The target was the bacterial molybdopterin synthase sulfur carrier subunit: MVTIHLFGMTKMLAGNQGTLSLSLHDGKRVKDLVSVIDAAYPKIGELLQKKKVLVSVNQEIAHEDLEVKDGDEIALLPPFAGGSEGC

The starting binder was an antibody Fv: VH: QVQLQQSGPRLVRPSQTLSLTCAISGDSVSRTLVDWSWIRQSPSRGLEWLGRTYYFDSWRNDYAVSVKSRITVNPDTSRNQFTLQLNSVTPEDTALYYCARLPWGSSYKDGNNKAYWGQGTLVTVSS VL: QSALTQPASVSGSPGQSITISCTGTSSDPDLVIYGNWYQQHPDKAPKVLLYEVNKRPSGVSSRFSGSKSGNTASLTISGLQAEDQADYHCSSVTLQDNLVFGGGTKLTVL

A model of the two together, with the target as the first chain:
């Protein structure tokens, strides 16, 4: 099981869920995670495949071949998610 | 403290290229998890996002459909800035232009991942 | 024309509550109503007022609240004050264009 944090438009496309829990077997890569997401949430999957939403693993941008392990912190990072303004 | 300082001409002739620069202090244009965007505002069309550059595994660009054929946004790592070039301008391109650093994702677990805006540059396109 | 429709203007008296709507084109499957709102005072850059429908950045008064139902996001300002007189812009994203704004709403405090 991996937990995926959602923000902005990805949260809205997932029915306003702030997190997803997905089953992912050992040795799977980010591209396999994207495939699982695409099956359940086709609009989010399309954005991921087009690089309009990025994947982070442990607060680092993750490329498609990176292995995902149990306990990894995963987030989908859309542009324009909002947040605090600087001075 | 992050600051975005804009520079560029305030008057551009029709058919020419509008070029603006946004200089960054207190941060790097190569910072990940943000993008470097240009946004303009006019009375007739309101706010319009134009495009961005950002670094992931390489430099990437996204552009709004309305200007995609005429726009380029480039990073300049040696000068720590990014630029807007808008070709073949018409009076319809008259607007107040802003540069901005916009966070990807929310400010989740990174208090320094905030939005910043430049001061704005009013550009008039006329003969 | 914007894919997000806002009223051109709204007005209210001090102490009242007002609501500004932002409605996406009903048949556009690529439009994602995101619930971002920007406040803009004259001669200043827009500032994020609300994000993710109802979240307030640090420093934004709890008098500002947001909601979403279907293709419509709403900004509510309670206890209206003179300083709330400003332009208000909603924004959303599309699958083709990353960021879109509504046409903006001018709020007049009477």
């Amino acid at each position: 099981m991996v937990t995926i944090h959602l923000f902005g438009m990805t949260k809205m496309l997932a029915g306003n869920q702030g997190t997803l829990s997905l089953s992912l077997h050992d040795g799977k890569r980010v591209k396999d995670l994207v495939s699982v997401i695409d099956a359940a949430y086709p609009k989010i999957g399309e954005l991921l495949q087009k690089k309009k939403v990025l994947v982070s693993v442990n607060q680092e941008i993750a490329h498609e071949d990176l292995e995902v392990k149990d306990g990894d912190e995963i987030a989908l990072l859309p542009p324009f998610a909002g947040g605090s303004e600087g001075c | 403290q992050v600051q975005l300082q804009q520079s560029g001409p305030r008057l551009v002739r029709p058919s020419q290229t509008l070029s603006l620069t946004c200089a960054i202090s207190g941060d790097s244009v190569s910072r990940t998890l943000v993008d470097w965007s240009w946004i303009r505002q006019s009375p007739s069309r309101g706010l319009e996002w134009l495009g961005r550059t950002y670094y992931f595994d390489s430099w990437r660009n996204d552009y709004a459909v309305s200007v995609k054929s005429r726009i380029t946004v480039n990073p300049d790592t040696s000068r720590n800035q990014f630029t807007l070039q808008l070709n073949s301008v018409t009076p319809e391109d008259t607007a107040l232009y802003y540069c901005a650093r916009l966070p990807w994702g929310s400010s989740y677990k990174d208090g320094n991942n905030k939005a910043y805006w430049g001061q704005g540059t009013l550009v008039t396109v006329s003969s | 024309q914007s894919a997000l429709t806002q009223p051109a203007s709204v007005s209210g008296s001090p102490g009242q509550s007002i609501t500004i709507s932002c409605t996406g084109t009903s048949s556009d499957p690529d439009l994602v109503i995101y619930g971002n709102w920007y406040q803009q005072h004259p001669d200043k850059a827009p500032k994020v007022l609300l994000y993710e429908v109802n979240k307030r950045p640090s420093g934004v008064s709890s008098r500002f609240s947001g909601s979403k139902s279907g293709n419509t996001a709403s900004l509510t300002i309670s206890g209206l004050q003179a300083e709330d007189q400003a332009d208000y812009h909603c924004s959303s994203v599309t699958l083709q264009d990353n960021l879109v704004f509504g046409g903006g709403t001018k709020l007049t405090v009477l």

The site included helical residues M9, K11, M12 and L13, a stretch from K51 to H63 mixing basic and nonpolar side chains, and the hydrophobic run from L77 to F80 that leads into the glycine-rich tail. Target residues carry no prefix, while H: and L: mark the antibody's heavy and light chains, each numbered sequentially. All structures and outcomes came from computation, and none was measured in the laboratory.

The first substitution, L:Y34L in CDR-L1, gave a predicted gain over the start and was kept. The starting antibody could not be placed reliably on the target, whereas this design had a defined pose, with the leucine against G8 and M9. Glycine leaves the backbone exposed, and a compact aliphatic group may fit there more easily than a long phenolic one.

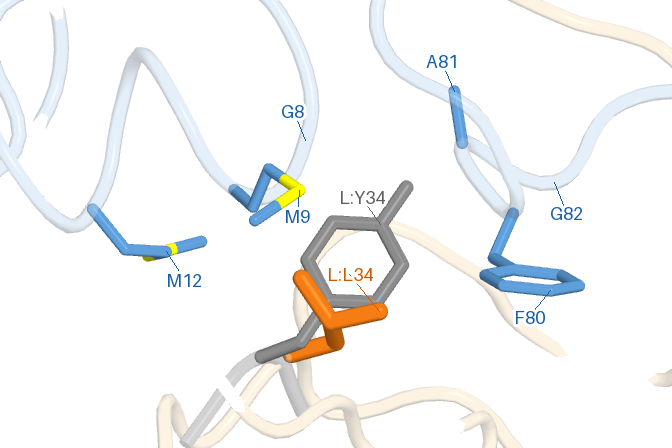
L:Y34L is shown near G8, M9, M12 and F80, with the old side chain gray, the new one orange and target residues blue. Dashes in these pictures mark polar contacts in a single prediction; the description keeps to bonds found in a majority of the models.

In CDR-L3, L:V93I was predicted to diminish binding relative to the best design so far. Valine had touched both M9 and F80, but isoleucine kept only M9. Both are branched and nonpolar, so the extra carbon probably spoiled a close fit.

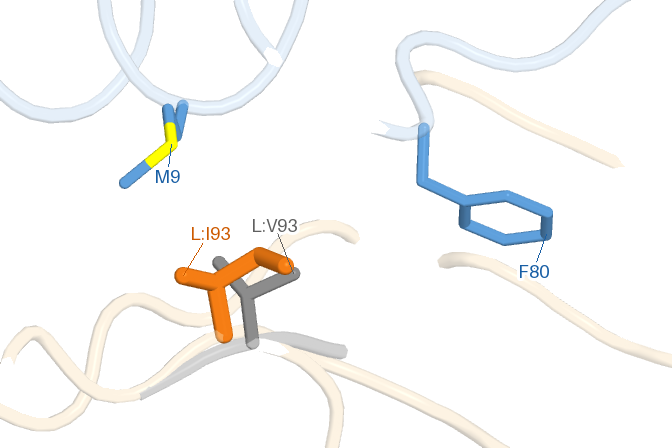
L:V93I is shown beside M9 and F80.

L:P29L in CDR-L1 brought a predicted loss. Proline had only grazed K43, and leucine found no lasting partner. Elsewhere, H:F56 and H:D57 parted from H63, and L:E52 from F7. The rigid proline may therefore have mattered mainly for shaping its loop.

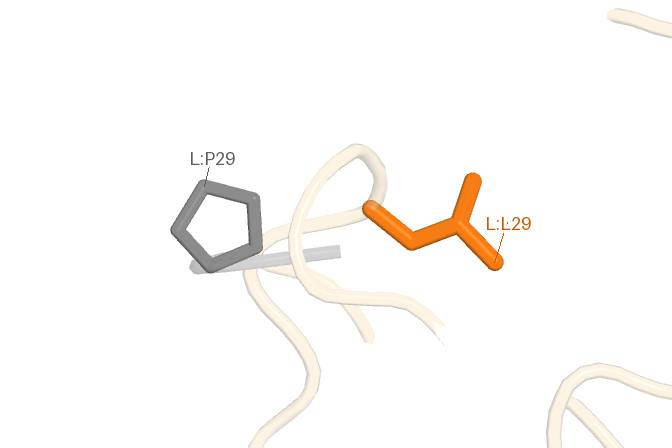
L:P29L is shown with the old binder laid onto the new pose and no target residue near enough to draw.

H:W104D, in CDR-H3, caused a large predicted loss. The tryptophan had rested against K52, L54, P78 and P79, and with aspartate no dependable pose emerged. A small carboxylate is costly to bury and presumably could not cover this mostly nonpolar surface.

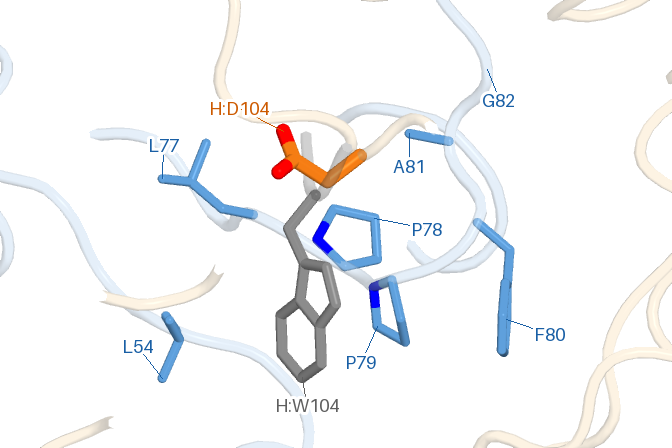
H:W104D is laid onto the earlier design's pose, near L54, L77, P78 and P79.

With L:E52N in CDR-L2, predicted binding diminished sharply. Glutamate had lain against F7 and G8, hydrogen-bonded to the G8 backbone and formed a salt bridge with K11. The variant's placement was uncertain. Asparagine lacks the charge for that bridge and may also have been too short to reach G8.

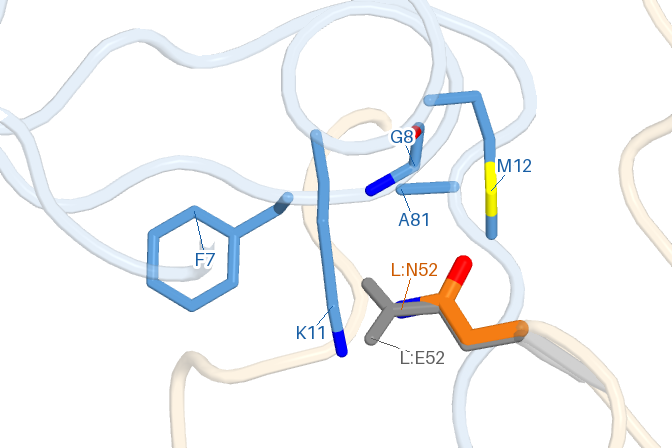
L:E52N is laid onto the earlier design's pose, beside F7, G8 and K11.

The CDR-L1 substitution L:V32A led to a predicted loss. Valine had spanned M9, M12 and L13, while alanine reached only M9. H:W104 gained a hydrogen bond to the P79 backbone and L:L95 met M9, but heavy-chain contacts with H63 and K52 were lost. A lone methyl group was apparently too small for this hydrophobic helix face.

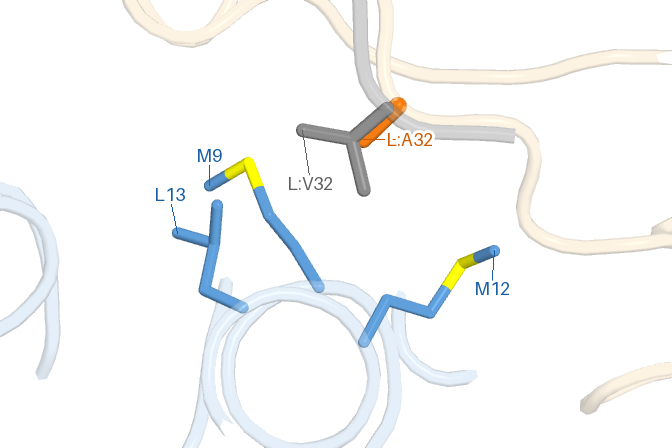
L:V32A is shown with M9, M12 and L13.

L:L34P was predicted to diminish binding, so leucine stayed. Proline gave up the contacts with G8 and M9, and nearby L:V32 lost M9 and L13, although L:I33 picked up M12. Together with the tyrosine result, this suggested a need for a medium-sized side chain that projects from the loop without constraining its backbone.

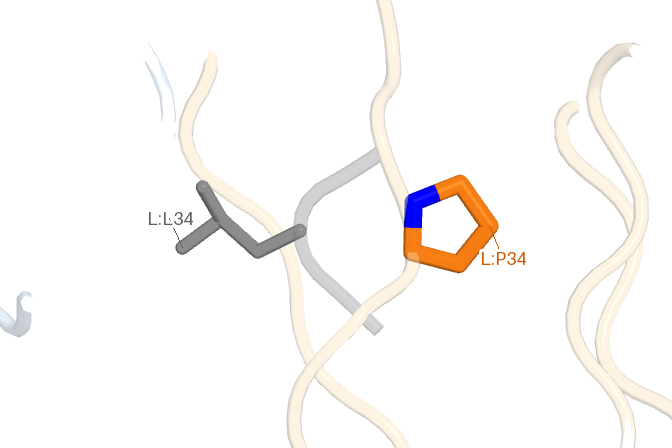
L:L34P is shown with the old binder laid onto the new pose and no target residue within drawing range.

H:W104L produced a large predicted loss. In place of tryptophan's contacts with K52, L54, P78 and P79, there was no trustworthy binding mode. Since leucine is also nonpolar, hydrophobicity alone seemed insufficient here.

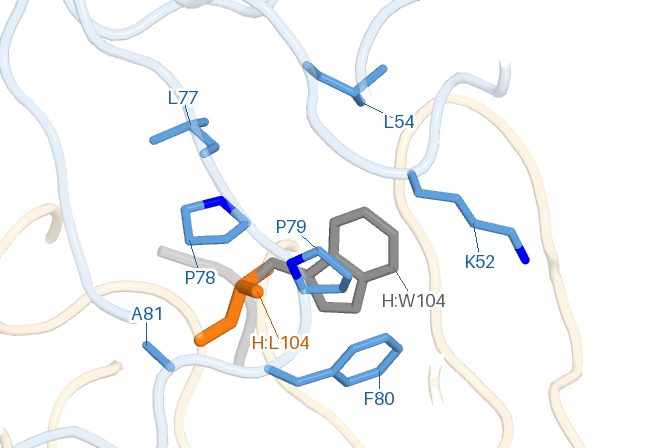
H:W104L is shown among K52, L54, L77, P78 and P79.

At the neighboring position, H:G105R was predicted to diminish binding greatly. Glycine had made a backbone-to-backbone hydrogen bond with P78, and the arginine design could not be positioned with confidence. Such a bond draws two main chains close, probably leaving little room for a long, charged side chain.

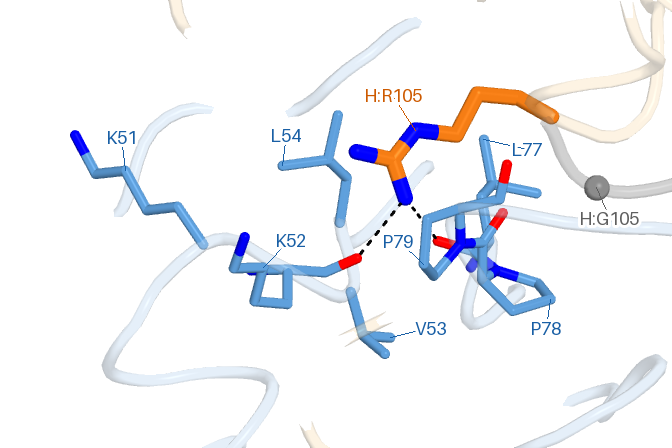
H:G105R is shown near K52, L54, L77 and P78.

For H:W104F, the result was a large predicted loss. Phenylalanine preserved an aromatic ring, yet the packing around L54 and the two target prolines gave way to an uncertain pose. The failure of aspartate, leucine and phenylalanine alike pointed to the breadth and shape of the indole as the useful features.

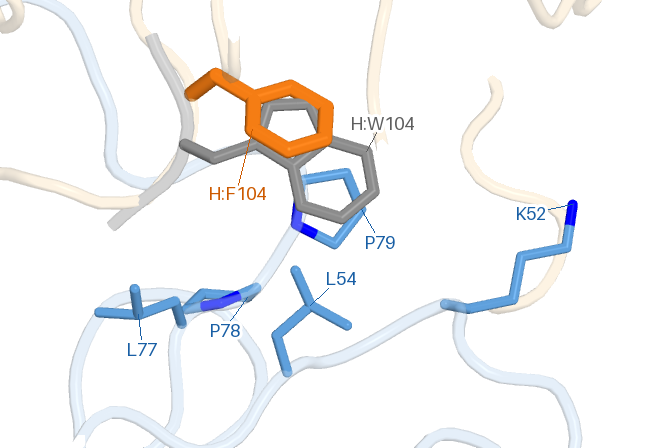
H:W104F is shown with K52, L54, L77, P78 and P79.

L:D97I in CDR-L3 left predicted binding essentially unchanged and was not kept. Aspartate had contacted K52, and isoleucine added M9 and P79. Meanwhile H:W49 lost F80, H:F56 lost H63, and H:Y54 lost its hydrogen bond to the K51 backbone. The new nonpolar packing may simply have been offset by these losses.

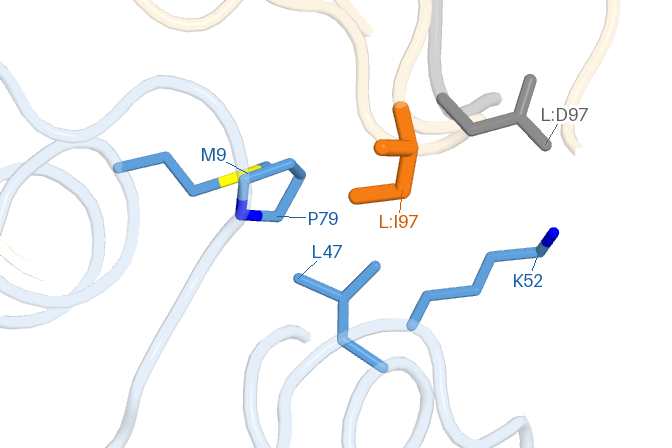
L:D97I is shown among M9, L47, K52 and P79.

The pair H:T32Y/L:V32E, in CDR-H1 and CDR-L1, gave a large predicted loss. Threonine had touched I61 and valine had covered M9, M12 and L13, but the variant had no reliable pose. Tyrosine might have crowded I61, or glutamate might have put a charge against the nonpolar helix face. The two effects could not be separated.

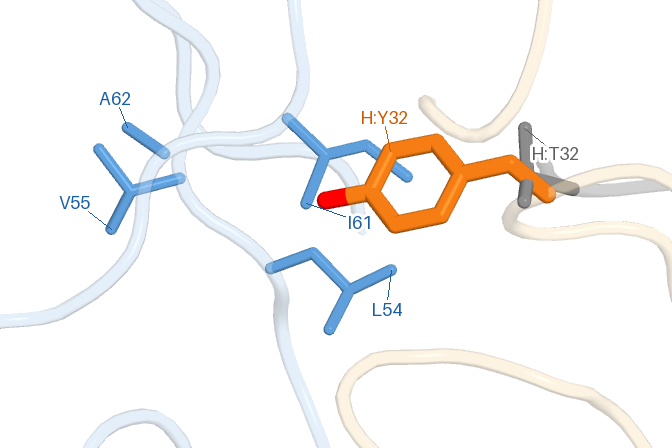
H:T32Y is laid onto the earlier design's pose, near L54, V55, I61 and A62.

L:Q96D in CDR-L3 was predicted to boost binding greatly, and it joined L:Y34L in the best design so far. Glutamine had made no persistent contact, and aspartate only brushed K52. H:W104 gained L77, while H:D57 lost H63 and H:Y108 lost F7 and A75. A negative charge near K52 may have helped, but the contacts did not explain so large an effect.

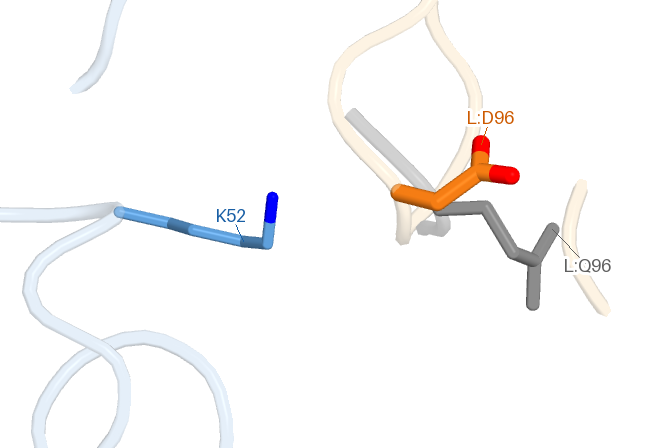
L:Q96D is shown beside K52.

On that background, H:D57E/L:D97S yielded a predicted gain, and both substitutions were carried forward. In CDR-H2, H:D57 had been left without a stable partner, whereas glutamate lay against H63 and hydrogen-bonded to it. L:S97 kept the contact with K52. Glutamate's extra methylene plausibly supplied the reach to the histidine, though neither substitution was tested alone.

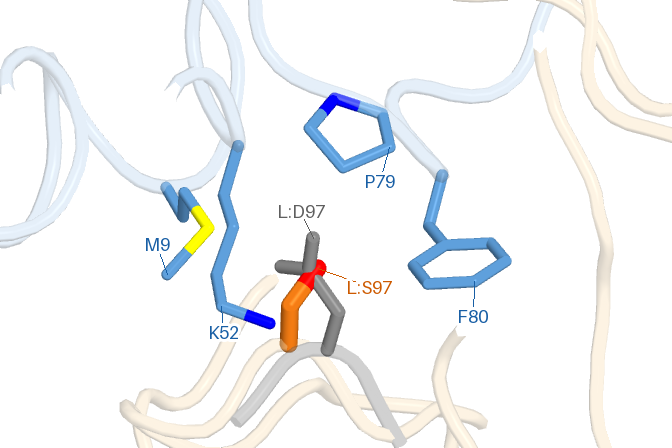
L:D97S is shown with M9, K52, P79 and F80.

Combining H:W104F/H:S106Y in CDR-H3 resulted in a large predicted loss. Tyrosine settled against F7 and L77, which serine had only skimmed. However, phenylalanine touched only P79, where tryptophan had also covered K52, V53, L54, L77 and P78. H:L33 shifted from L77 to L54, H:T32 lost I61, and H:W49 lost F80. Given its earlier result alone, H:W104F was the likelier cause.

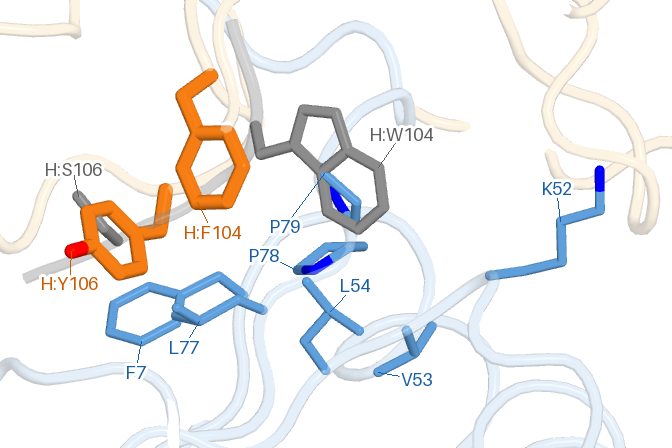
H:W104F/H:S106Y is shown near F7, K52, L54, L77, P78 and P79.

The best design overall carried H:D57E/L:Y34L/L:Q96D/L:D97S, with a confidently modelled interface and a large predicted gain over the start: VH: QVQLQQSGPRLVRPSQTLSLTCAISGDSVSRTLVDWSWIRQSPSRGLEWLGRTYYFESWRNDYAVSVKSRITVNPDTSRNQFTLQLNSVTPEDTALYYCARLPWGSSYKDGNNKAYWGQGTLVTVSS VL: QSALTQPASVSGSPGQSITISCTGTSSDPDLVILGNWYQQHPDKAPKVLLYEVNKRPSGVSSRFSGSKSGNTASLTISGLQAEDQADYHCSSVTLDSNLVFGGGTKLTVL

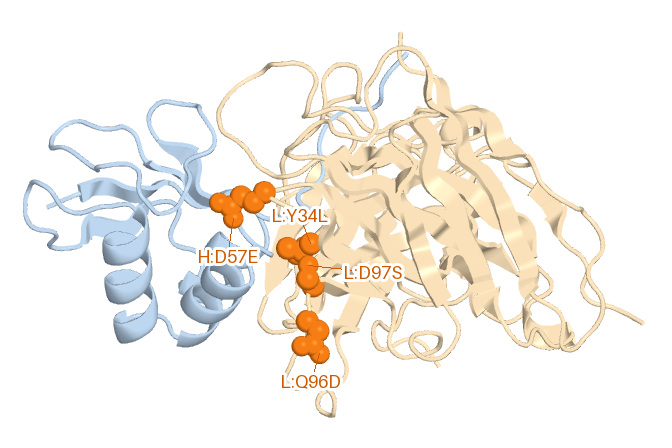
The whole final complex is shown with the target pale blue, the binder pale orange and side chains that differ from the start as orange spheres.

For this target, the predictions favored a hydrophobic center built on tryptophan at H:104, spread over K52 to L54 and L77 to P79, with glycine at H:105 bonding to the P78 backbone. Beside it, F80 was enclosed by residues including H:W49, H:L102, L:L99 and L:V93, where valine suited better than isoleucine. The surface around M9 called for medium aliphatic side chains, valine at L:32 and leucine at L:34, with proline retained at L:29.

Around that center, the predictions favored acidic groups: glutamate at L:52 for K11, aspartate at L:96 near K52, and glutamate at H:57 for H63, the last tested only alongside serine at the fairly tolerant L:97. They argued against smaller side chains at H:104, bulk at H:105, tyrosine or proline at L:34, trimming L:32, and removing the charge at L:52.